# Recognition of a helical surface by a nanobody

The site on this bacterial DUF1844 domain-containing protein is largely helical and mixes hydrophobic side chains with amides and charges. A binder must cover the greasy surface while leaving the polar groups either a partner or access to water.

Target sequence: MAQQQHTDQALFTALLFSLHAAGMQQLGKIMNPLTGEVERDLEQAQATIEMLEMIKRKTAGNLVENENKLLARLLYELQMNYVEEAGKDQKSGTDPTSSGTTTSDTAQDKT

Starting nanobody: QVQLQESGGGLVQAGGSLRLSCAASGNTDTILFMGWYRQAPGKEREFVAAIFTSGTLIYADSVKGRFTISRDNAKNTVYLQMNSLKPEDTAVYYCASFRRGYWGQGTQVTVSS

Here is the predicted structure of the unmutated complex.
């Protein structure tokens, strides 16, 4: 039992670092080592953040102190980088019209 | 699709306060966070504050301790309470939701010395 708890802590920590690294790569903060390129994808970064938030909710009350602190810190770091990167995509006067020139089903006027 | 409408900007003396509002309408079920960005004349747009659906609050270092972001879930509205305003806070403030293309039109805040 005690040995399994230590193994679970190590596995949980490894999972958190893997998701954090994936999120940072998606935010353009870490280069993809297989391609050698920065592969910025804010929609995928959003999904990674949502995954970590889901993990936080589903594990509430079941983590030891160090796991709670690590999860909170790694998630916060992704959130901070996300809001910074999202701001770079939003240039004055271009956001809804330029995002496809089509419907810009966005703030332009429509849908 | 989400529409964002800002209000609450204006002219205020240094040291004063303003409260900005951003009402979200439309398909709001997919909003991960709402936040505020600002753009001063001749400068790039910069992040100010955000509130995530999870409740996490994030502030730029330049506004920590002076600005407070909050959310009224019943109204789908996010507020930015701005206290101890400085001339450096003068900018157009934009509300944003995180699906690309969802920005408000901006509200001018002018802080006179």
């Amino acid at each position: 039992m005690a040995q399994q708890q230590h193994t679970d802590q190590a596995l949980f920590t490894a999972l958190l670092f893997s998701l954090h690294a994936a999120g940072m790569q998606q935010l353009g903060k870490i280069m993809n080592p297989l391609t050698g390129e920065v592969e910025r994808d804010l929609e995928q970064a959003q999904a990674t953040i949502e995954m970590l938030e889901m993990i936080k909710r589903k594990t509430a009350g079941n983590l030891v102190e160090n796991e709670n602190k690590l999860l909170a810190r790694l998630l916060y770091e992704l959130q901070m980088n996300y809001v910074e990167e999202a701001g770079k995509d939003q240039k004055s006067g271009t956001d809804p019209t330029s995002s496809g020139t089509t419907t810009s089903d966005t703030a332009q006027d429509k849908t | 699709q989400v529409q964002l409408q800002e209000s609450g900007g204006g002219l205020v003396q240094a040291g004063g306060s303003l409260r900005l509002s951003c009402a979200a309408s439309g398909n709001t079920d997919t909003i991960l966070f709402m936040g505020w960005y600002r753009q001063a004349p001749g400068k790039e747009r910069e992040f100010v504050a955000a509130i995530f659906t999870s409740g996490t609050l994030i502030y730029a270092d330049s506004v920590k301790g002076r600005f407070t972001i909050s959310r009224d879930n019943a109204k789908n509205t996010v507020y930015l309470q701005m206290n101890s305003l400085k001339p450096e806070d003068t900018a157009v403030y934009y509300c944003a939701s995180f699906r690309r293309g969802y920005w408000g039109q901006g509200t001018q805040v002018t802080v006179s010395s």

All structures and binding effects were computed, and none was tested by experiment. Numbering runs sequentially along each chain, not by an antibody scheme. Each variant edited the baseline, meaning the best nanobody so far, and was compared with it.

1. Changing isoleucine 58 to valine in CDR2 left predicted affinity about the same. The shorter side chain kept the target's Tyr76 and Met80 but gave up Gln79, a contact that seemed dispensable. The starting design remained the baseline.

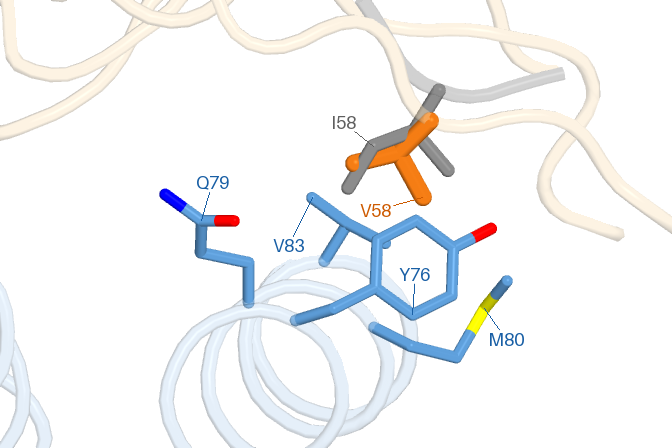
Isoleucine 58 to valine, with the old side chain gray, the new orange, and target Tyr76, Gln79 and Met80 blue. Throughout, dashed lines are the polar contacts of just the one model drawn; some don't hold up in repeat predictions, and the text doesn't count them.

2. Phenylalanine 33 to valine in CDR1, with phenylalanine 52 to asparagine in CDR2, gave a large predicted loss. Both rings had rested on target Val83, the first also on Tyr82 and the second on Gln79. No reliable binding arrangement emerged, perhaps because so much hydrophobic surface was removed.

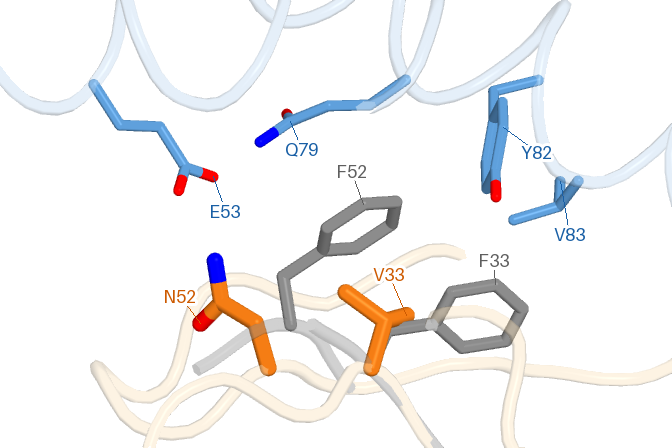
Phenylalanine 33 to valine and phenylalanine 52 to asparagine, with target Tyr82 and Val83.

3. With phenylalanine 52 to tyrosine and serine 54 to threonine, predicted affinity fell sharply. Ser54 of CDR2 had hydrogen-bonded to target Glu53. The added hydroxyl or methyl group may have crowded the interface, but the variant's placement was too uncertain to tell.

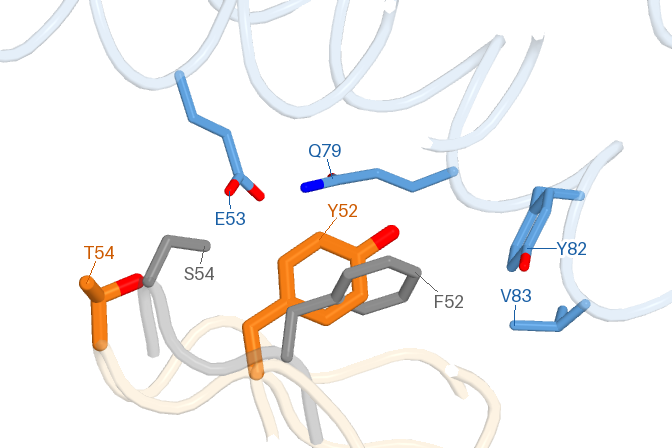
Phenylalanine 52 to tyrosine and serine 54 to threonine, with target Glu53 and Gln79.

4. Pairing phenylalanine 52 to tyrosine with phenylalanine 98 to leucine also brought a large predicted loss. Phe98 of CDR3 had covered target Tyr82, Val83 and Ala86, and the variant could not be placed reliably. The recurring tyrosine was suspect, though never tested alone.

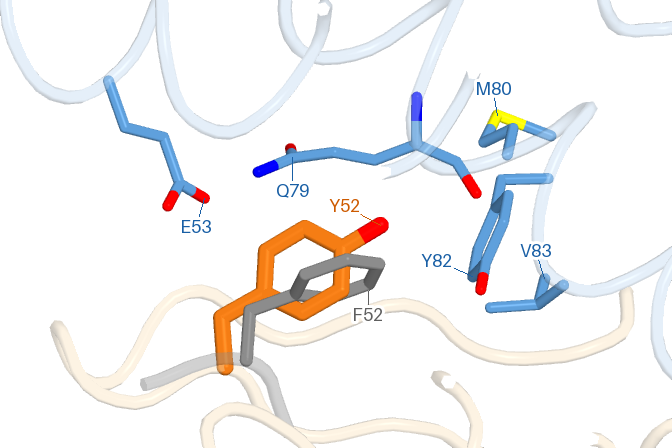
Phenylalanine 52 to tyrosine, with target Gln79 and Val83.

5. Leucine 32 to serine in CDR1 made little difference to predicted affinity. Packing against target Gln46 gave way to a hydrogen bond with Glu50, which also formed a salt bridge with binder Arg99. The polar contacts may have offset the lost packing, and the edit was not kept.

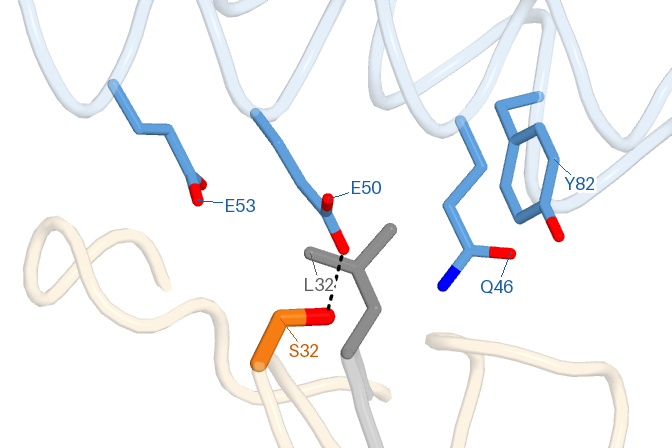
Leucine 32 to serine, with target Gln46 and Glu50.

6. The variant carrying threonine 56 to aspartate and isoleucine 58 to valine, both in CDR2, was predicted to bind more tightly and became the baseline. Thr56 had lain against target Tyr76 and Gln79, whereas Asp56 hydrogen-bonded to Gln79 and paired with the charge of target Lys56. Val58 met target Tyr76 and Val83. Since valine alone had been neutral, aspartate probably supplied the gain.

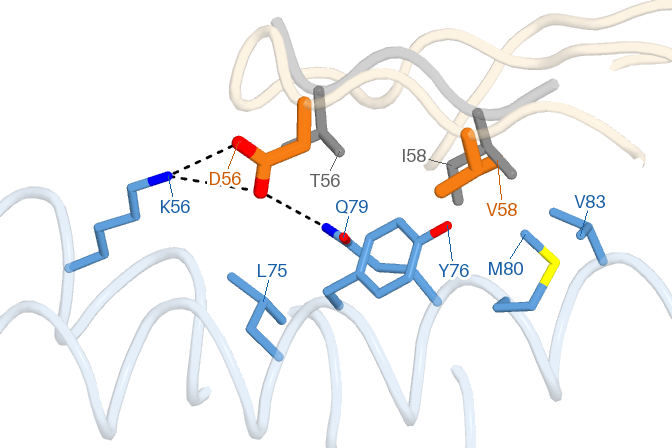
Threonine 56 to aspartate and isoleucine 58 to valine, with target Lys56, Tyr76 and Gln79.

7. After aspartate 56 to serine and valine 58 to isoleucine, predicted affinity fell. Ile58 recovered its original contacts, but Ser56 only grazed target Glu53 and Gln79. Losing aspartate's polar contacts was the likelier cause.

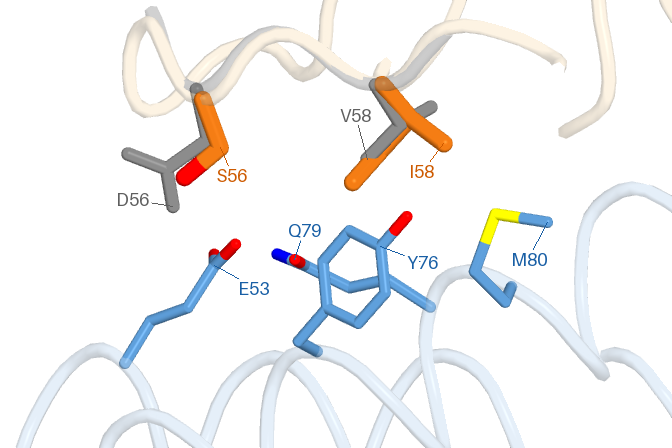
Aspartate 56 to serine and valine 58 to isoleucine, with target Glu53, Tyr76 and Gln79.

8. Serine 54 to isoleucine with aspartate 56 to tryptophan produced a large predicted loss. Bulky hydrophobic groups probably suited the target's Glu53, Lys56 and Gln79 less well than the small polar ones had, although no dependable complex was obtained.

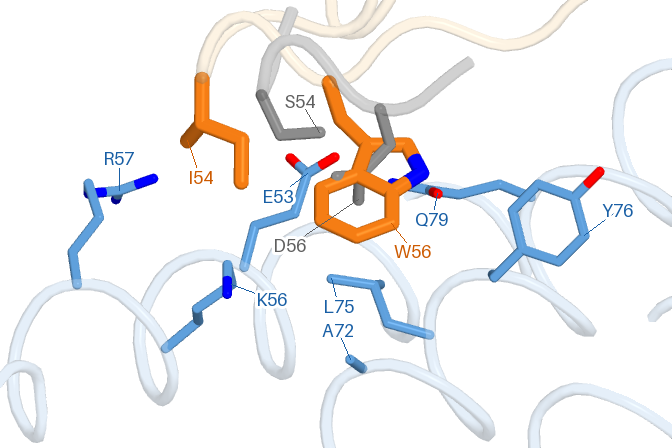
Serine 54 to isoleucine and aspartate 56 to tryptophan, with target Glu53, Lys56 and Gln79.

9. With alanine 50 to valine and aspartate 56 to glutamate, the nanobody was predicted to bind far more weakly, and its orientation was uncertain. Ala50 of CDR2 had just reached target Val83. Because glutamate preserved the charge, extra size at either position was a plausible cause.

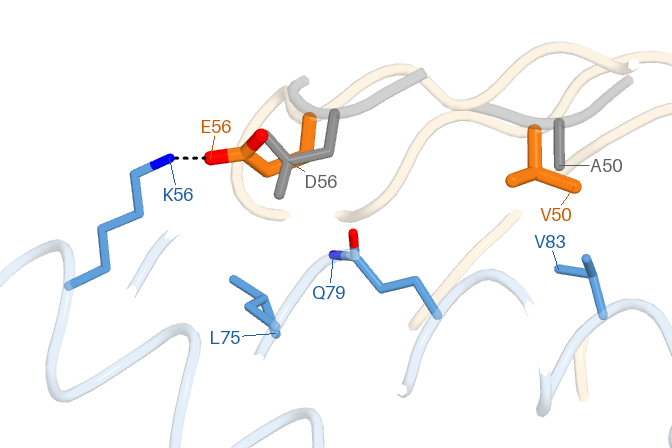
Alanine 50 to valine and aspartate 56 to glutamate, with target Lys56 and Val83.

10. Valine 58 to threonine and arginine 99 to phenylalanine lowered predicted affinity greatly, leaving no trustworthy arrangement. Val58 had sat against target Tyr76 and Val83, while Arg99 of CDR3 had brushed Gln46. A hydroxyl on that hydrophobic patch could have been costly, as could the new ring.

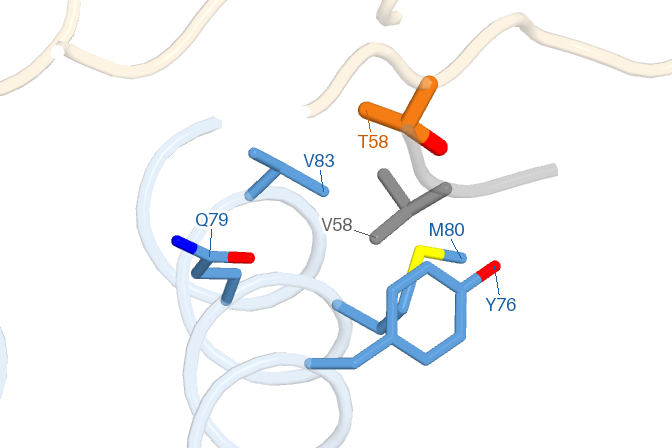
Valine 58 to threonine, with target Tyr76 and Val83.

11. In CDR1, asparagine 27 to threonine with phenylalanine 33 to valine gave a large predicted loss. Position 27 had no lasting target contact before or after. Val33 kept target Tyr82 but lost Val83, while binder Phe98 shifted from Tyr82 toward Val83, suggesting that the missing ring had organized this cluster.

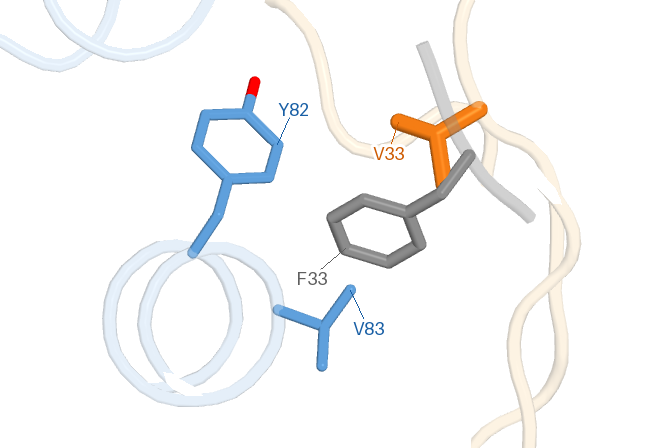
Phenylalanine 33 to valine, with target Tyr82 and Val83.

12. On changing phenylalanine 52 to tryptophan and tyrosine 102 to leucine, predicted affinity fell steeply, and the binding geometry was unresolved. Tyr102 of CDR3 had made no persistent contact, so an oversized ring against target Gln79 and Val83 was the simpler explanation.

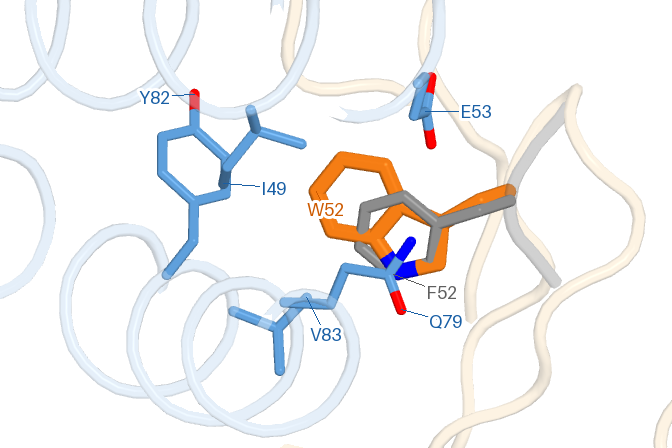
Phenylalanine 52 to tryptophan, with target Gln79 and Val83.

13. Leucine 32 to phenylalanine yielded a predicted gain and entered the baseline. Leucine by now touched target Gln46, Ile49, Glu50 and Tyr82, and the ring met the same residues, perhaps covering them more fully. As the binder shifted, its Val58 reached Gln79, its Tyr59 backbone hydrogen-bonded to Tyr76, and its Arg99 formed a salt bridge with Glu43 on the target.

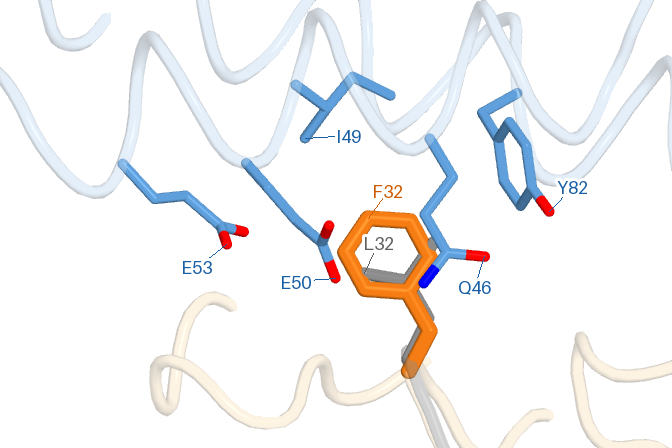
Leucine 32 to phenylalanine, with target Gln46, Ile49, Glu50 and Tyr82.

14. Aspartate 56 to asparagine with tyrosine 59 to aspartate, both in CDR2, left predicted affinity essentially level, and the baseline stood. Hydrogen bonds to target Gln79 and Tyr76 survived, while salt bridges to target Lys56 and Glu43 disappeared. Relief of repulsion from target Glu53, or a new hydrogen bond from binder Lys64 to Tyr76, may have compensated.

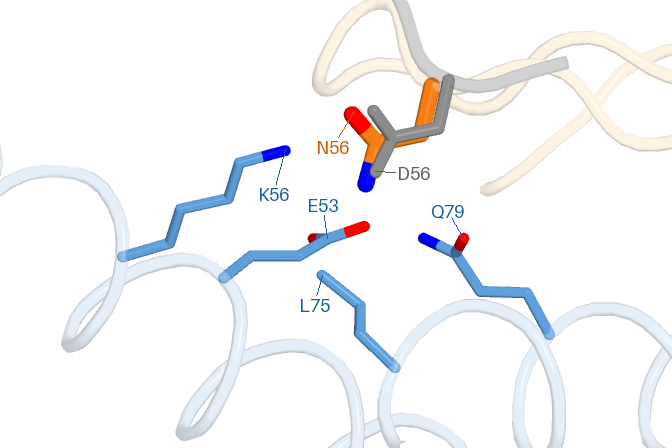
Aspartate 56 to asparagine, with target Glu53, Lys56 and Gln79.

15. The variant with phenylalanine 33 to isoleucine and valine 58 to tryptophan was predicted to bind far more weakly and had no well-defined placement. It removed a ring from target Tyr82, Val83 and Ala86 and added bulk where valine had met Tyr76 and Gln79. Either could have spoiled the fit.

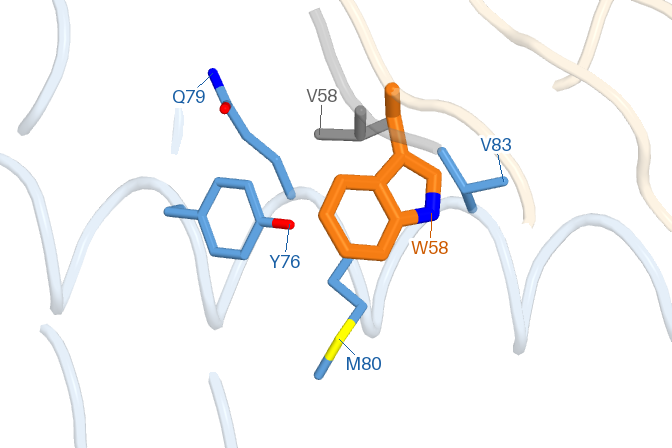
Valine 58 to tryptophan, with target Tyr76 and Gln79.

16. Phenylalanine 32 to leucine with arginine 100 to proline caused a large predicted loss. Leu32 retained target Gln46 and Tyr82 but not Ile49 or Glu50, and position 100 lost a glancing contact with target Gln90. Proline may also have distorted CDR3.

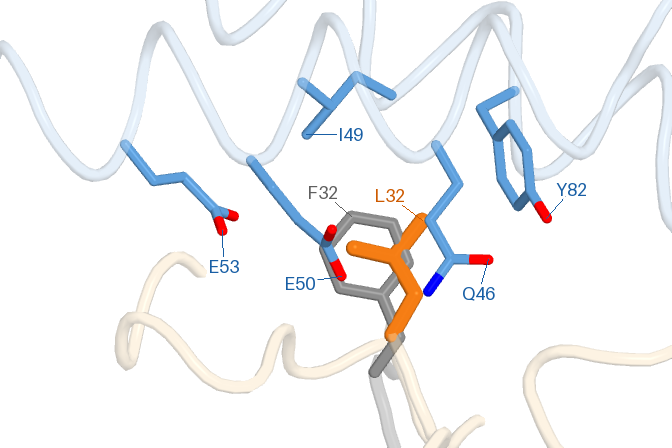
Phenylalanine 32 to leucine, with target Ile49 and Glu50.

17. Tyrosine 102 to arginine scarcely altered predicted affinity and was not retained. Both side chains skimmed target Gln90, and arginine also brushed target Thr102 and Thr103. The links from binder Tyr59 and Arg99 to target Tyr76 and Glu43 vanished, suggesting that neither was essential.

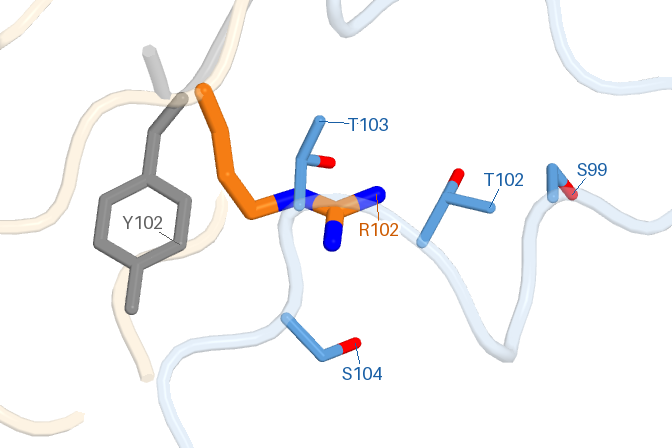
Tyrosine 102 to arginine, with target Thr102 and Thr103.

18. With aspartate 29 to serine and arginine 99 to proline, predicted affinity rose, and both edits joined the baseline. Position 29 in CDR1 made no stable contact either way. Pro99 traded the salt bridge to target Glu43 for light contact with Gln46 and Tyr82. Binder Phe98 gained packing on target Ala86, while framework Tyr37 lost its packing on Val83. Proline may have favorably stiffened CDR3, but the contacts alone did not explain the gain.

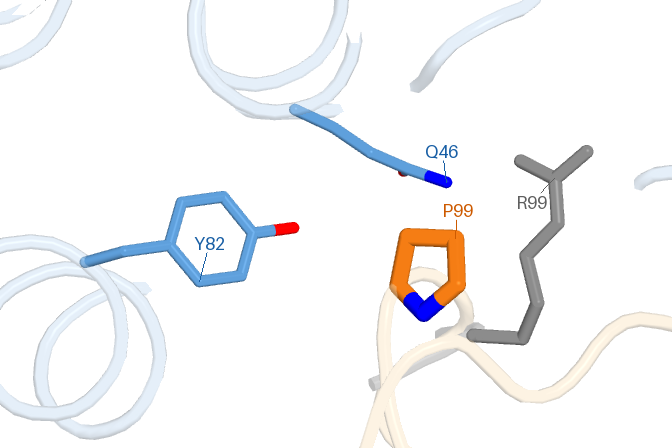
Arginine 99 to proline, with target Gln46 and Tyr82.

19. Phenylalanine 32 to leucine with leucine 57 to glutamate led to a large predicted loss. Position 32 again lost target Ile49 and Glu50, and binder Tyr59 lost its backbone bond to target Tyr76. Position 57 in CDR2 only grazed Tyr76 in either form, which made the missing ring the likelier cause.

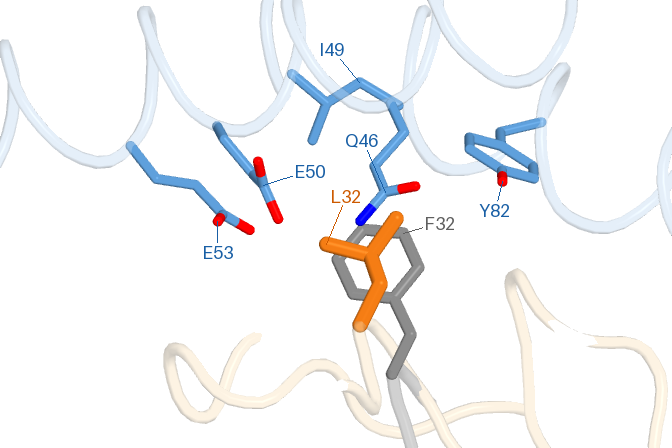
Phenylalanine 32 to leucine, with target Gln46, Ile49, Glu50 and Tyr82.

Variant 18 was the best design and was predicted to bind far more tightly than the start, through a confidently modeled interface. It carried forward Ser29, Phe32, Asp56, Val58 and Pro99.

Final nanobody: QVQLQESGGGLVQAGGSLRLSCAASGNTSTIFFMGWYRQAPGKEREFVAAIFTSGDLVYADSVKGRFTISRDNAKNTVYLQMNSLKPEDTAVYYCASFPRGYWGQGTQVTVSS

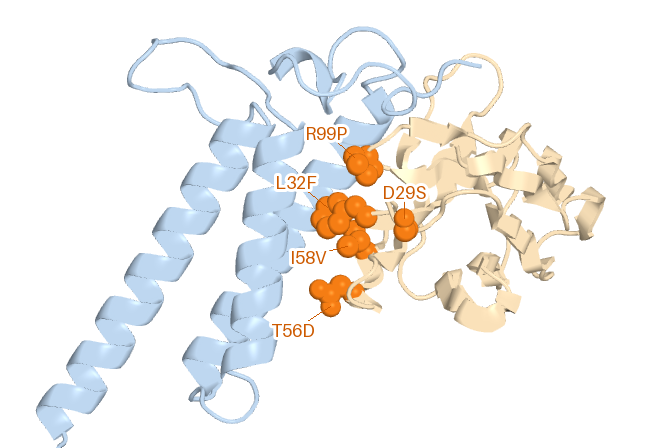
The final complex, with the target pale blue, the binder pale orange and side chains differing from the start as orange spheres.

The predictions favored aromatic cover over the target's Ile49, Tyr82, Val83 and Ala86, supplied by binder phenylalanines 32, 33, 52 and 98, although only Phe32 was isolated by a single edit. The framework extended this surface, with Phe47 on target Met80 and Val83, Trp103 on Gly87, and Tyr37 and Arg45 hydrogen-bonded to the target backbone.

In CDR2, they favored a small polar residue at 54 facing target Glu53, aspartate or possibly asparagine at 56 to hydrogen-bond with target Gln79, and valine or isoleucine at 58 against target Tyr76. Binder Ser29 and Pro99 were favored as a pair. On the evidence of paired edits, the predictions disfavored shrinking the binder's rings, replacing Phe52 even with another aromatic, and crowding positions 50, 54, 56 and 58.